Shaping a nanobody against Exportin-4

The nanobody covers a patch of helices and loops on Exportin-4, a nuclear transport receptor. This surface mixes serines, threonines and glutamines, which offer hydrogen bonds, with nonpolar leucine, valine and proline side chains.

Target sequence: MMKFCTVAYRTVKQALGLPTARSAGASSCRVKGCCPGPSLTHACAVFRLQAPPSMVNSEQRQHAEHIFLSFRKSKSPFAVCKHILETSKVDYVLFQAATAIMEAVVREWILLEKGSVESLRTFLLTYVLQRPNLQKYVREQILLAVAVIVKRGSLDKSIDCKSIFHEVSQLISSGSPTVQTLACSILTALLSEFSSSSKTSNIGLSMEFHGNCKRVFQEEDLRQIFMLTVEVLQEFSRRETLSAQMSSVFQRYLALANQVLSWNFLPPNYIL

Starting nanobody: EVQLVESGGGLVQAGGSLRLSCVASGITISKRLLAWYRQPPGNERDWVATIFGGIIDYADSVKGRFTVSRDNAKNTLYLQMNSLEPEDTATYYCWDLMNKIWGQGTLVTVSS

Residues are numbered sequentially along each chain, not by an antibody scheme. Every structure and effect on binding here comes from computation, and none has been measured. Each step makes one or two swaps in the working design, the best nanobody so far, whose binding loops are CDR1, CDR2 and CDR3.

What does F52Y+D57N do in CDR2? Phe52 rests against the target's Leu129, Gln130, Pro132, Thr178 and Leu182, while Asp57 hydrogen-bonds to its Ser176 and Thr178.

Result: The variant is predicted to bind far more weakly, and no reliable bound arrangement emerges. The added hydroxyl, the lost negative charge or both could be responsible.

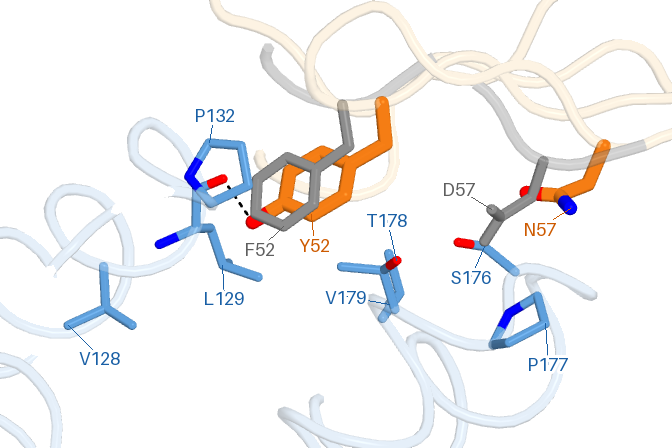
F52Y+D57N near target Leu129, Pro132, Ser176 and Thr178, with old side chains in gray, new ones in orange and target residues in blue. Only one of the repeated predictions is pictured each time, with dashes for its possible hydrogen bonds; the text counts only contacts that most of the models share.

What about K100T in CDR3, where Lys100 lies against the target's Gln170?

Result: This design is predicted to bind more weakly. Thr100 only grazes target His166 and Gln170, although the binder's Trp95 now meets Gln170. Threonine may be too short to stand in for lysine.

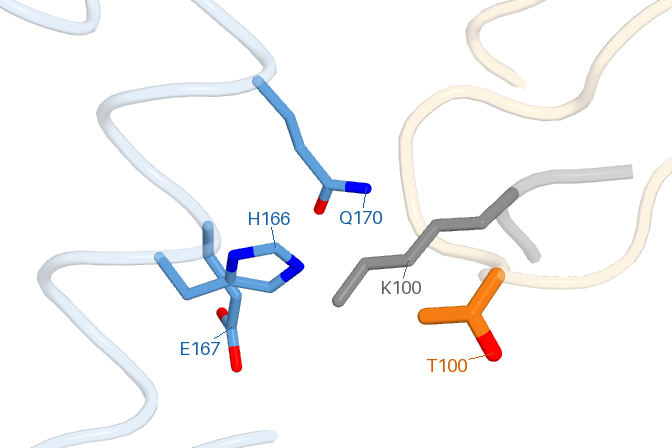
K100T beside target His166, Glu167 and Gln170.

Leu33 in CDR1 touches the target's Val179. How does L33F fare?

Result: The nanobody is predicted to bind much more weakly and cannot be placed with confidence. This position may be particular about side-chain shape, but there are no contacts to confirm it.

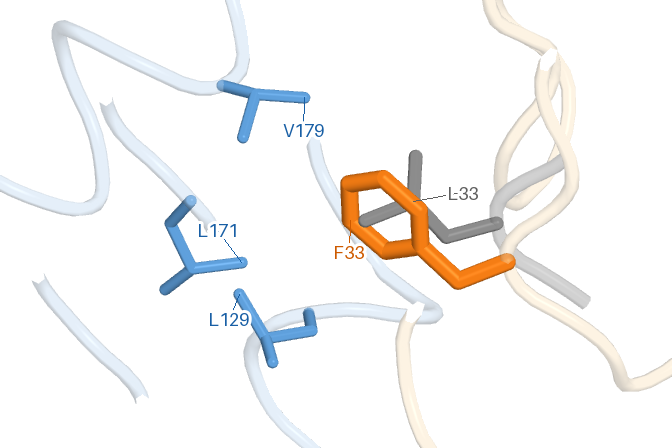
L33F with target Leu129, Leu171 and Val179.

What follows from I55L in CDR2, where Ile55 sits against the target's Pro132 and Thr178?

Result: It is predicted to bind far more tightly and becomes the working design. The nanobody shifts, and Leu55 keeps both contacts while adding target Val179. The backbones of Leu55 and its neighbor Gly54 now hydrogen-bond to the backbone of target Gln130, while the framework's Tyr37 and Trp47 lose bonds to target Ser173 and Ser174, respectively. Leucine branches farther from the backbone than isoleucine, which may let the loop settle against the target.

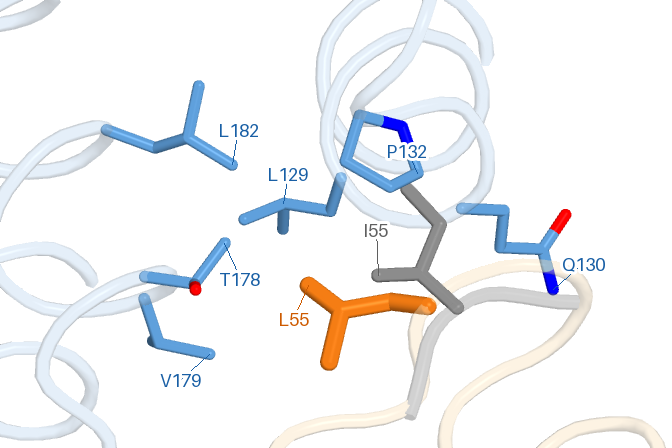
I55L among target Gln130, Pro132, Thr178 and Val179, with the earlier binder overlaid.

Gly54 now shares a backbone hydrogen bond with the target's Gln130. What happens with G54I?

Result: The design is predicted to bind much more weakly. Ile54 reaches target Arg131 and Pro132 but loses that bond, and the binder's Phe52 leaves target Thr126. A bulky, branched residue probably hinders a loop shape that glycine adopts easily.

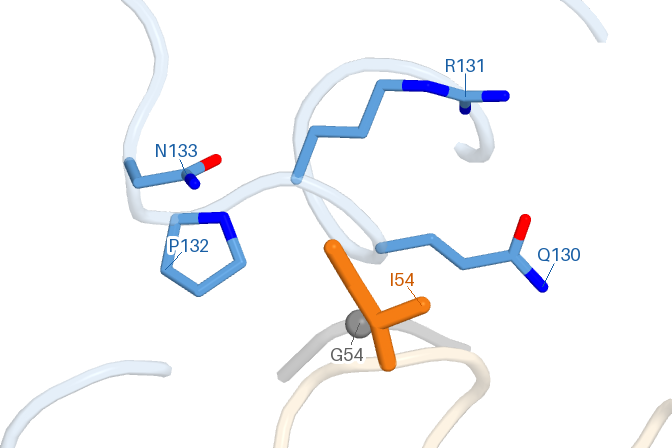
G54I next to target Gln130, Arg131 and Pro132.

How does F52Y+N99A compare? Phe52 contacts the target's Thr126, Leu129 and Gln130, whereas Asn99 in CDR3 has no lasting partner.

Result: The pair is predicted to bind more tightly, so both swaps join I55L in the working design. Tyr52 stays on Leu129 and Gln130, and Ala99 has no lasting partner either. The contacts do not explain the gain, and neither swap can be credited alone. Since tyrosine is tolerated here, suspicion for the first step falls on D57N, though that design lacked Leu55.

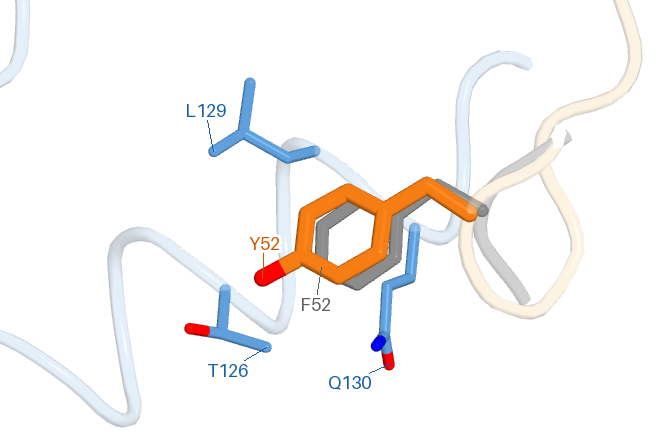
F52Y beside target Thr126, Leu129 and Gln130.

What does L33I do, with Leu33 still resting on the target's Val179?

Result: This variant is predicted to bind far more weakly. The nanobody moves, Ile33 meets target Leu129, and the binder's Gly54 and Leu55 both lose their backbone bonds to Gln130. Together with L33F, this suggests that leucine's shape matters and being nonpolar is not enough.

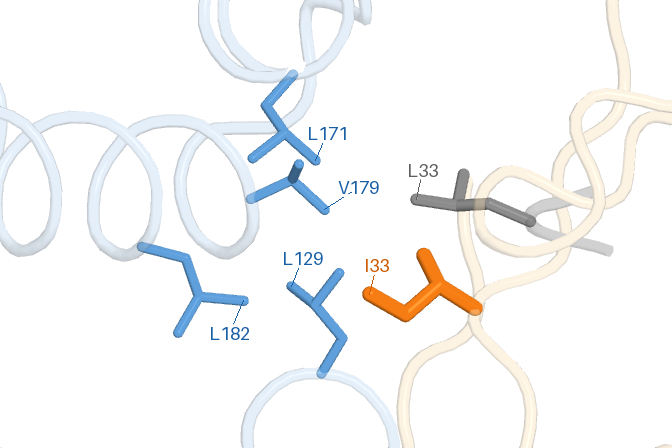
L33I among target Leu129, Leu171, Val179 and Leu182.

What if G54T puts a polar side chain on the glycine whose backbone bonds to the target's Gln130?

Result: The nanobody is predicted to bind more weakly. Thr54 keeps the bond and adds another to the Gln130 backbone. Elsewhere, the binder's Leu97 leaves target Leu171, while its Asp60 and Lys100 gain contacts. These changes give no clear explanation, but losing glycine's flexibility may be costly.

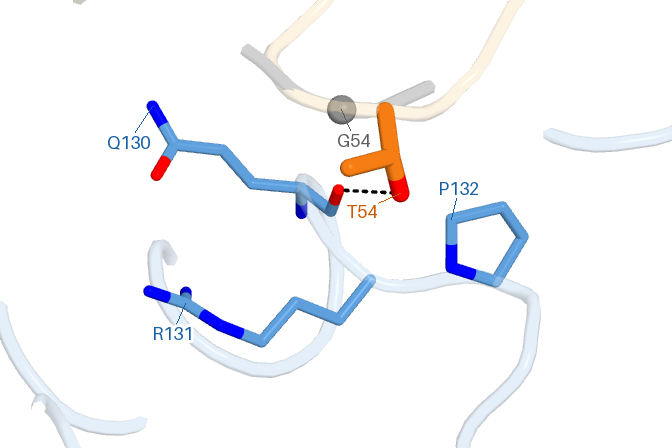
G54T with target Gln130, Arg131 and Pro132.

And G54S+D57I? Gly54 bonds to the target's Gln130 backbone, and Asp57 bonds to target Ser176 and to both the side chain and backbone of Thr178.

Result: This combination is predicted to bind much more weakly, with no dependable placement on the target. Isoleucine's side chain cannot make aspartate's hydrogen bonds, a plausible cause, although G54S may contribute.

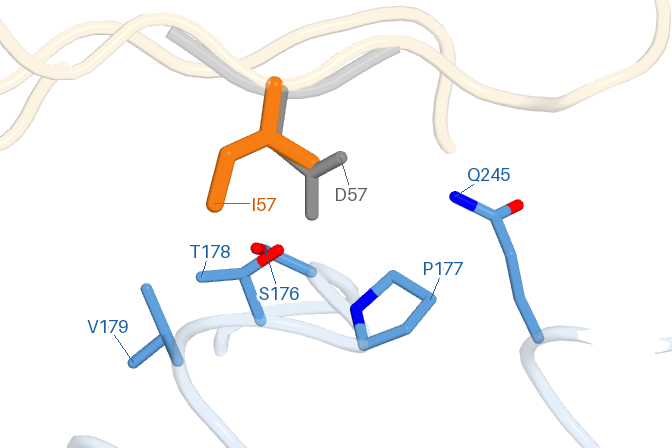
D57I overlaid on the earlier design's pose, near target Ser176, Pro177 and Thr178.

What comes of G54A+L97I? Gly54 has its backbone bond to the target's Gln130, and Leu97 in CDR3 lies against target Gln170, Leu171 and Ser174.

Result: It is predicted to bind more weakly. Ala54 preserves the bond, but Ile97 retains only Ser174, while the binder's Met98 picks up target Glu167 and Gln170. The cost could come from either swap.

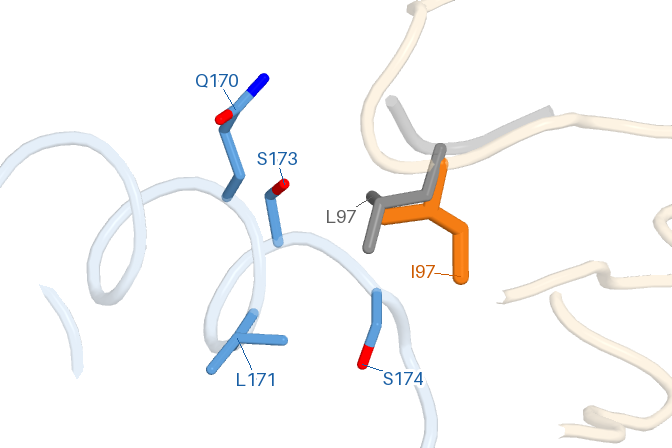
L97I beside target Gln170, Leu171 and Ser174.

Thr50 in CDR2 sits against the target's Ser176. What is the effect of T50Y?

Result: The variant is predicted to bind far more weakly, and no trustworthy complex is found. A large ring probably does not fit where the small threonine meets the target.

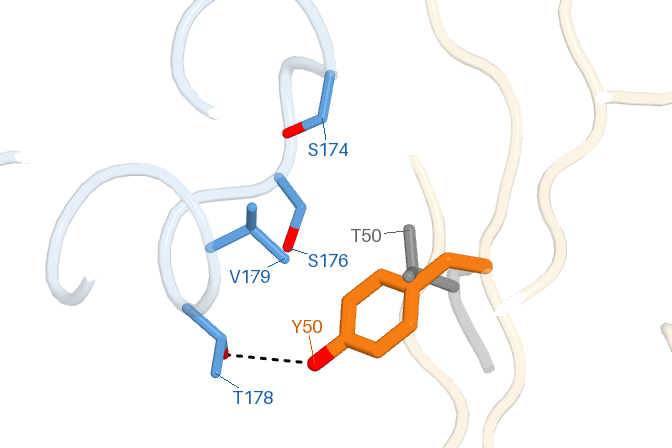
T50Y near target Ser174, Ser176, Thr178 and Val179.

How does G53Q fare in CDR2, where Gly53 only brushes the target's Gln130?

Result: The design is predicted to bind much more weakly. Gln53 touches and hydrogen-bonds to Gln130, but the binder's Tyr52 loses its contact there and Gly54 loses its backbone bond. The new side chain seems to displace more useful interactions than it supplies.

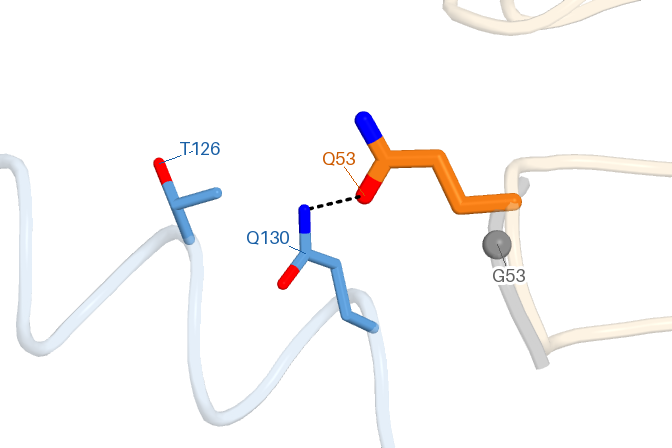
G53Q with target Thr126 and Gln130.

What about G53F+A59P, both in CDR2? Gly53 skims the target's Gln130, and Ala59 skims its Gln245.

Result: This pair is predicted to bind far more weakly. Phe53 leans on Gln130, yet the backbone bonds from the binder's Gly54 and Leu55 vanish. Pro59 has no persistent contact, and neighboring Asp60 comes away from Gln245. Crowding at position 53 would fit the previous step, though proline may share the blame.

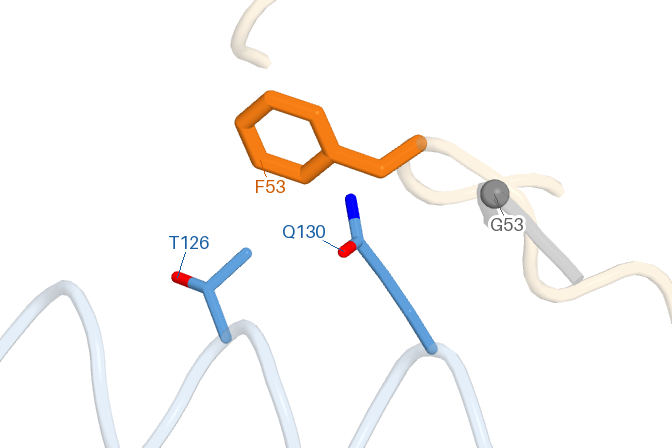
G53F beside target Thr126 and Gln130.

Tyr52 rests on the target's Leu129 and Gln130. What does Y52N change?

Result: Without the ring, the nanobody is predicted to bind much more weakly. It shifts, and Asn52 bonds to the Leu129 backbone and touches target Pro132. The binder's Asp60 gains a salt bridge to target Arg239, but Gly54 and Leu55 lose their bonds to Gln130. An aromatic ring here probably helps hold CDR2 in place.

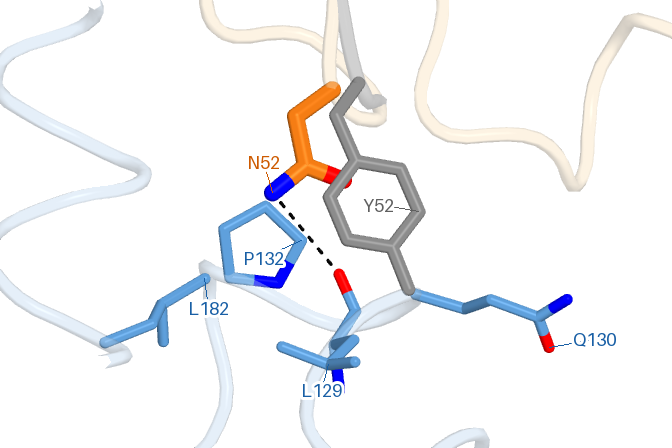
Y52N among target Leu129, Gln130 and Pro132, with the earlier binder overlaid.

What happens when L97A shortens the leucine that touches the target's Gln170, Leu171 and Ser174?

Result: The variant is predicted to bind more tightly, and the swap is kept. Ala97 sits on target Ser173. The binder's Leu33 moves from target Val179 to Leu171 and Ser174, and the backbone of its Arg45 bonds to target Arg239. In exchange, its Tyr37 loses a bond to Ser174 and its Tyr52 no longer presses against Gln130. The smaller residue may free room for Leu33.

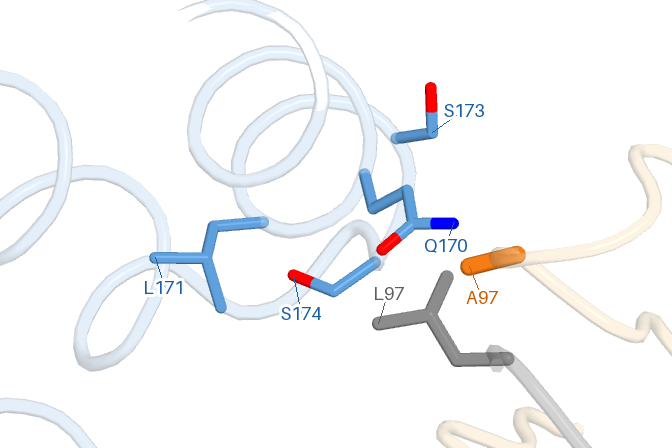
L97A with target Gln170, Leu171, Ser173 and Ser174.

The best design overall carries F52Y+I55L+L97A+N99A. It has a confidently modelled interface and is predicted to bind far more tightly than the starting nanobody.

Final sequence: EVQLVESGGGLVQAGGSLRLSCVASGITISKRLLAWYRQPPGNERDWVATIYGGLIDYADSVKGRFTVSRDNAKNTLYLQMNSLEPEDTATYYCWDAMAKIWGQGTLVTVSS

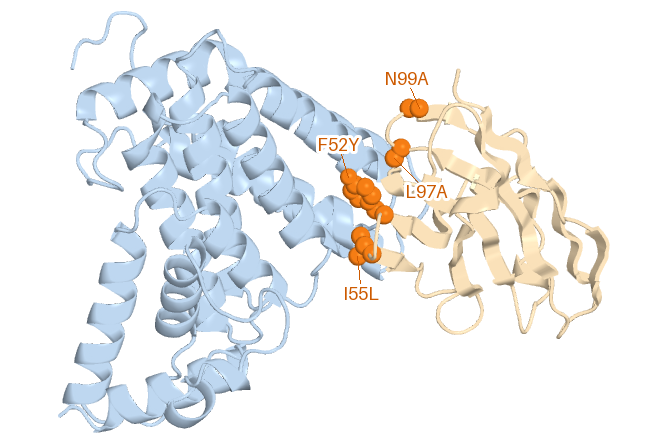
The whole final complex, with the target in pale blue, the binder in pale orange and side chains that differ from the start as orange spheres.

So what does this target want from a binder? The predictions favor a CDR2 whose backbone hydrogen-bonds to target Gln130, with an aromatic ring at binder position 52 against Leu129, glycines at 53 and 54, and leucine at 55 against Pro132. Around target Ser176 and Thr178, they favor a small threonine at 50 and a hydrogen-bonding aspartate at 57. Along the target helix from Ser169 to Ser174, they favor leucine at 33, a small alanine at 97 and a long lysine at 100. In the final model, the framework's Glu44 and Asp46 also form salt bridges with target Arg239, and its Asp60 bonds to Gln245, though no step tests these residues.

The predictions argue against side chains at 53 or 54, a bulky ring at 33 or 50, isoleucine at 33 or 55, and removing the ring at 52. Replacing Asp57 also looks unfavorable, although that evidence comes only from paired swaps. Extra contacts do not pay off in these models when they come at the expense of the backbone bonds to the target's Gln130.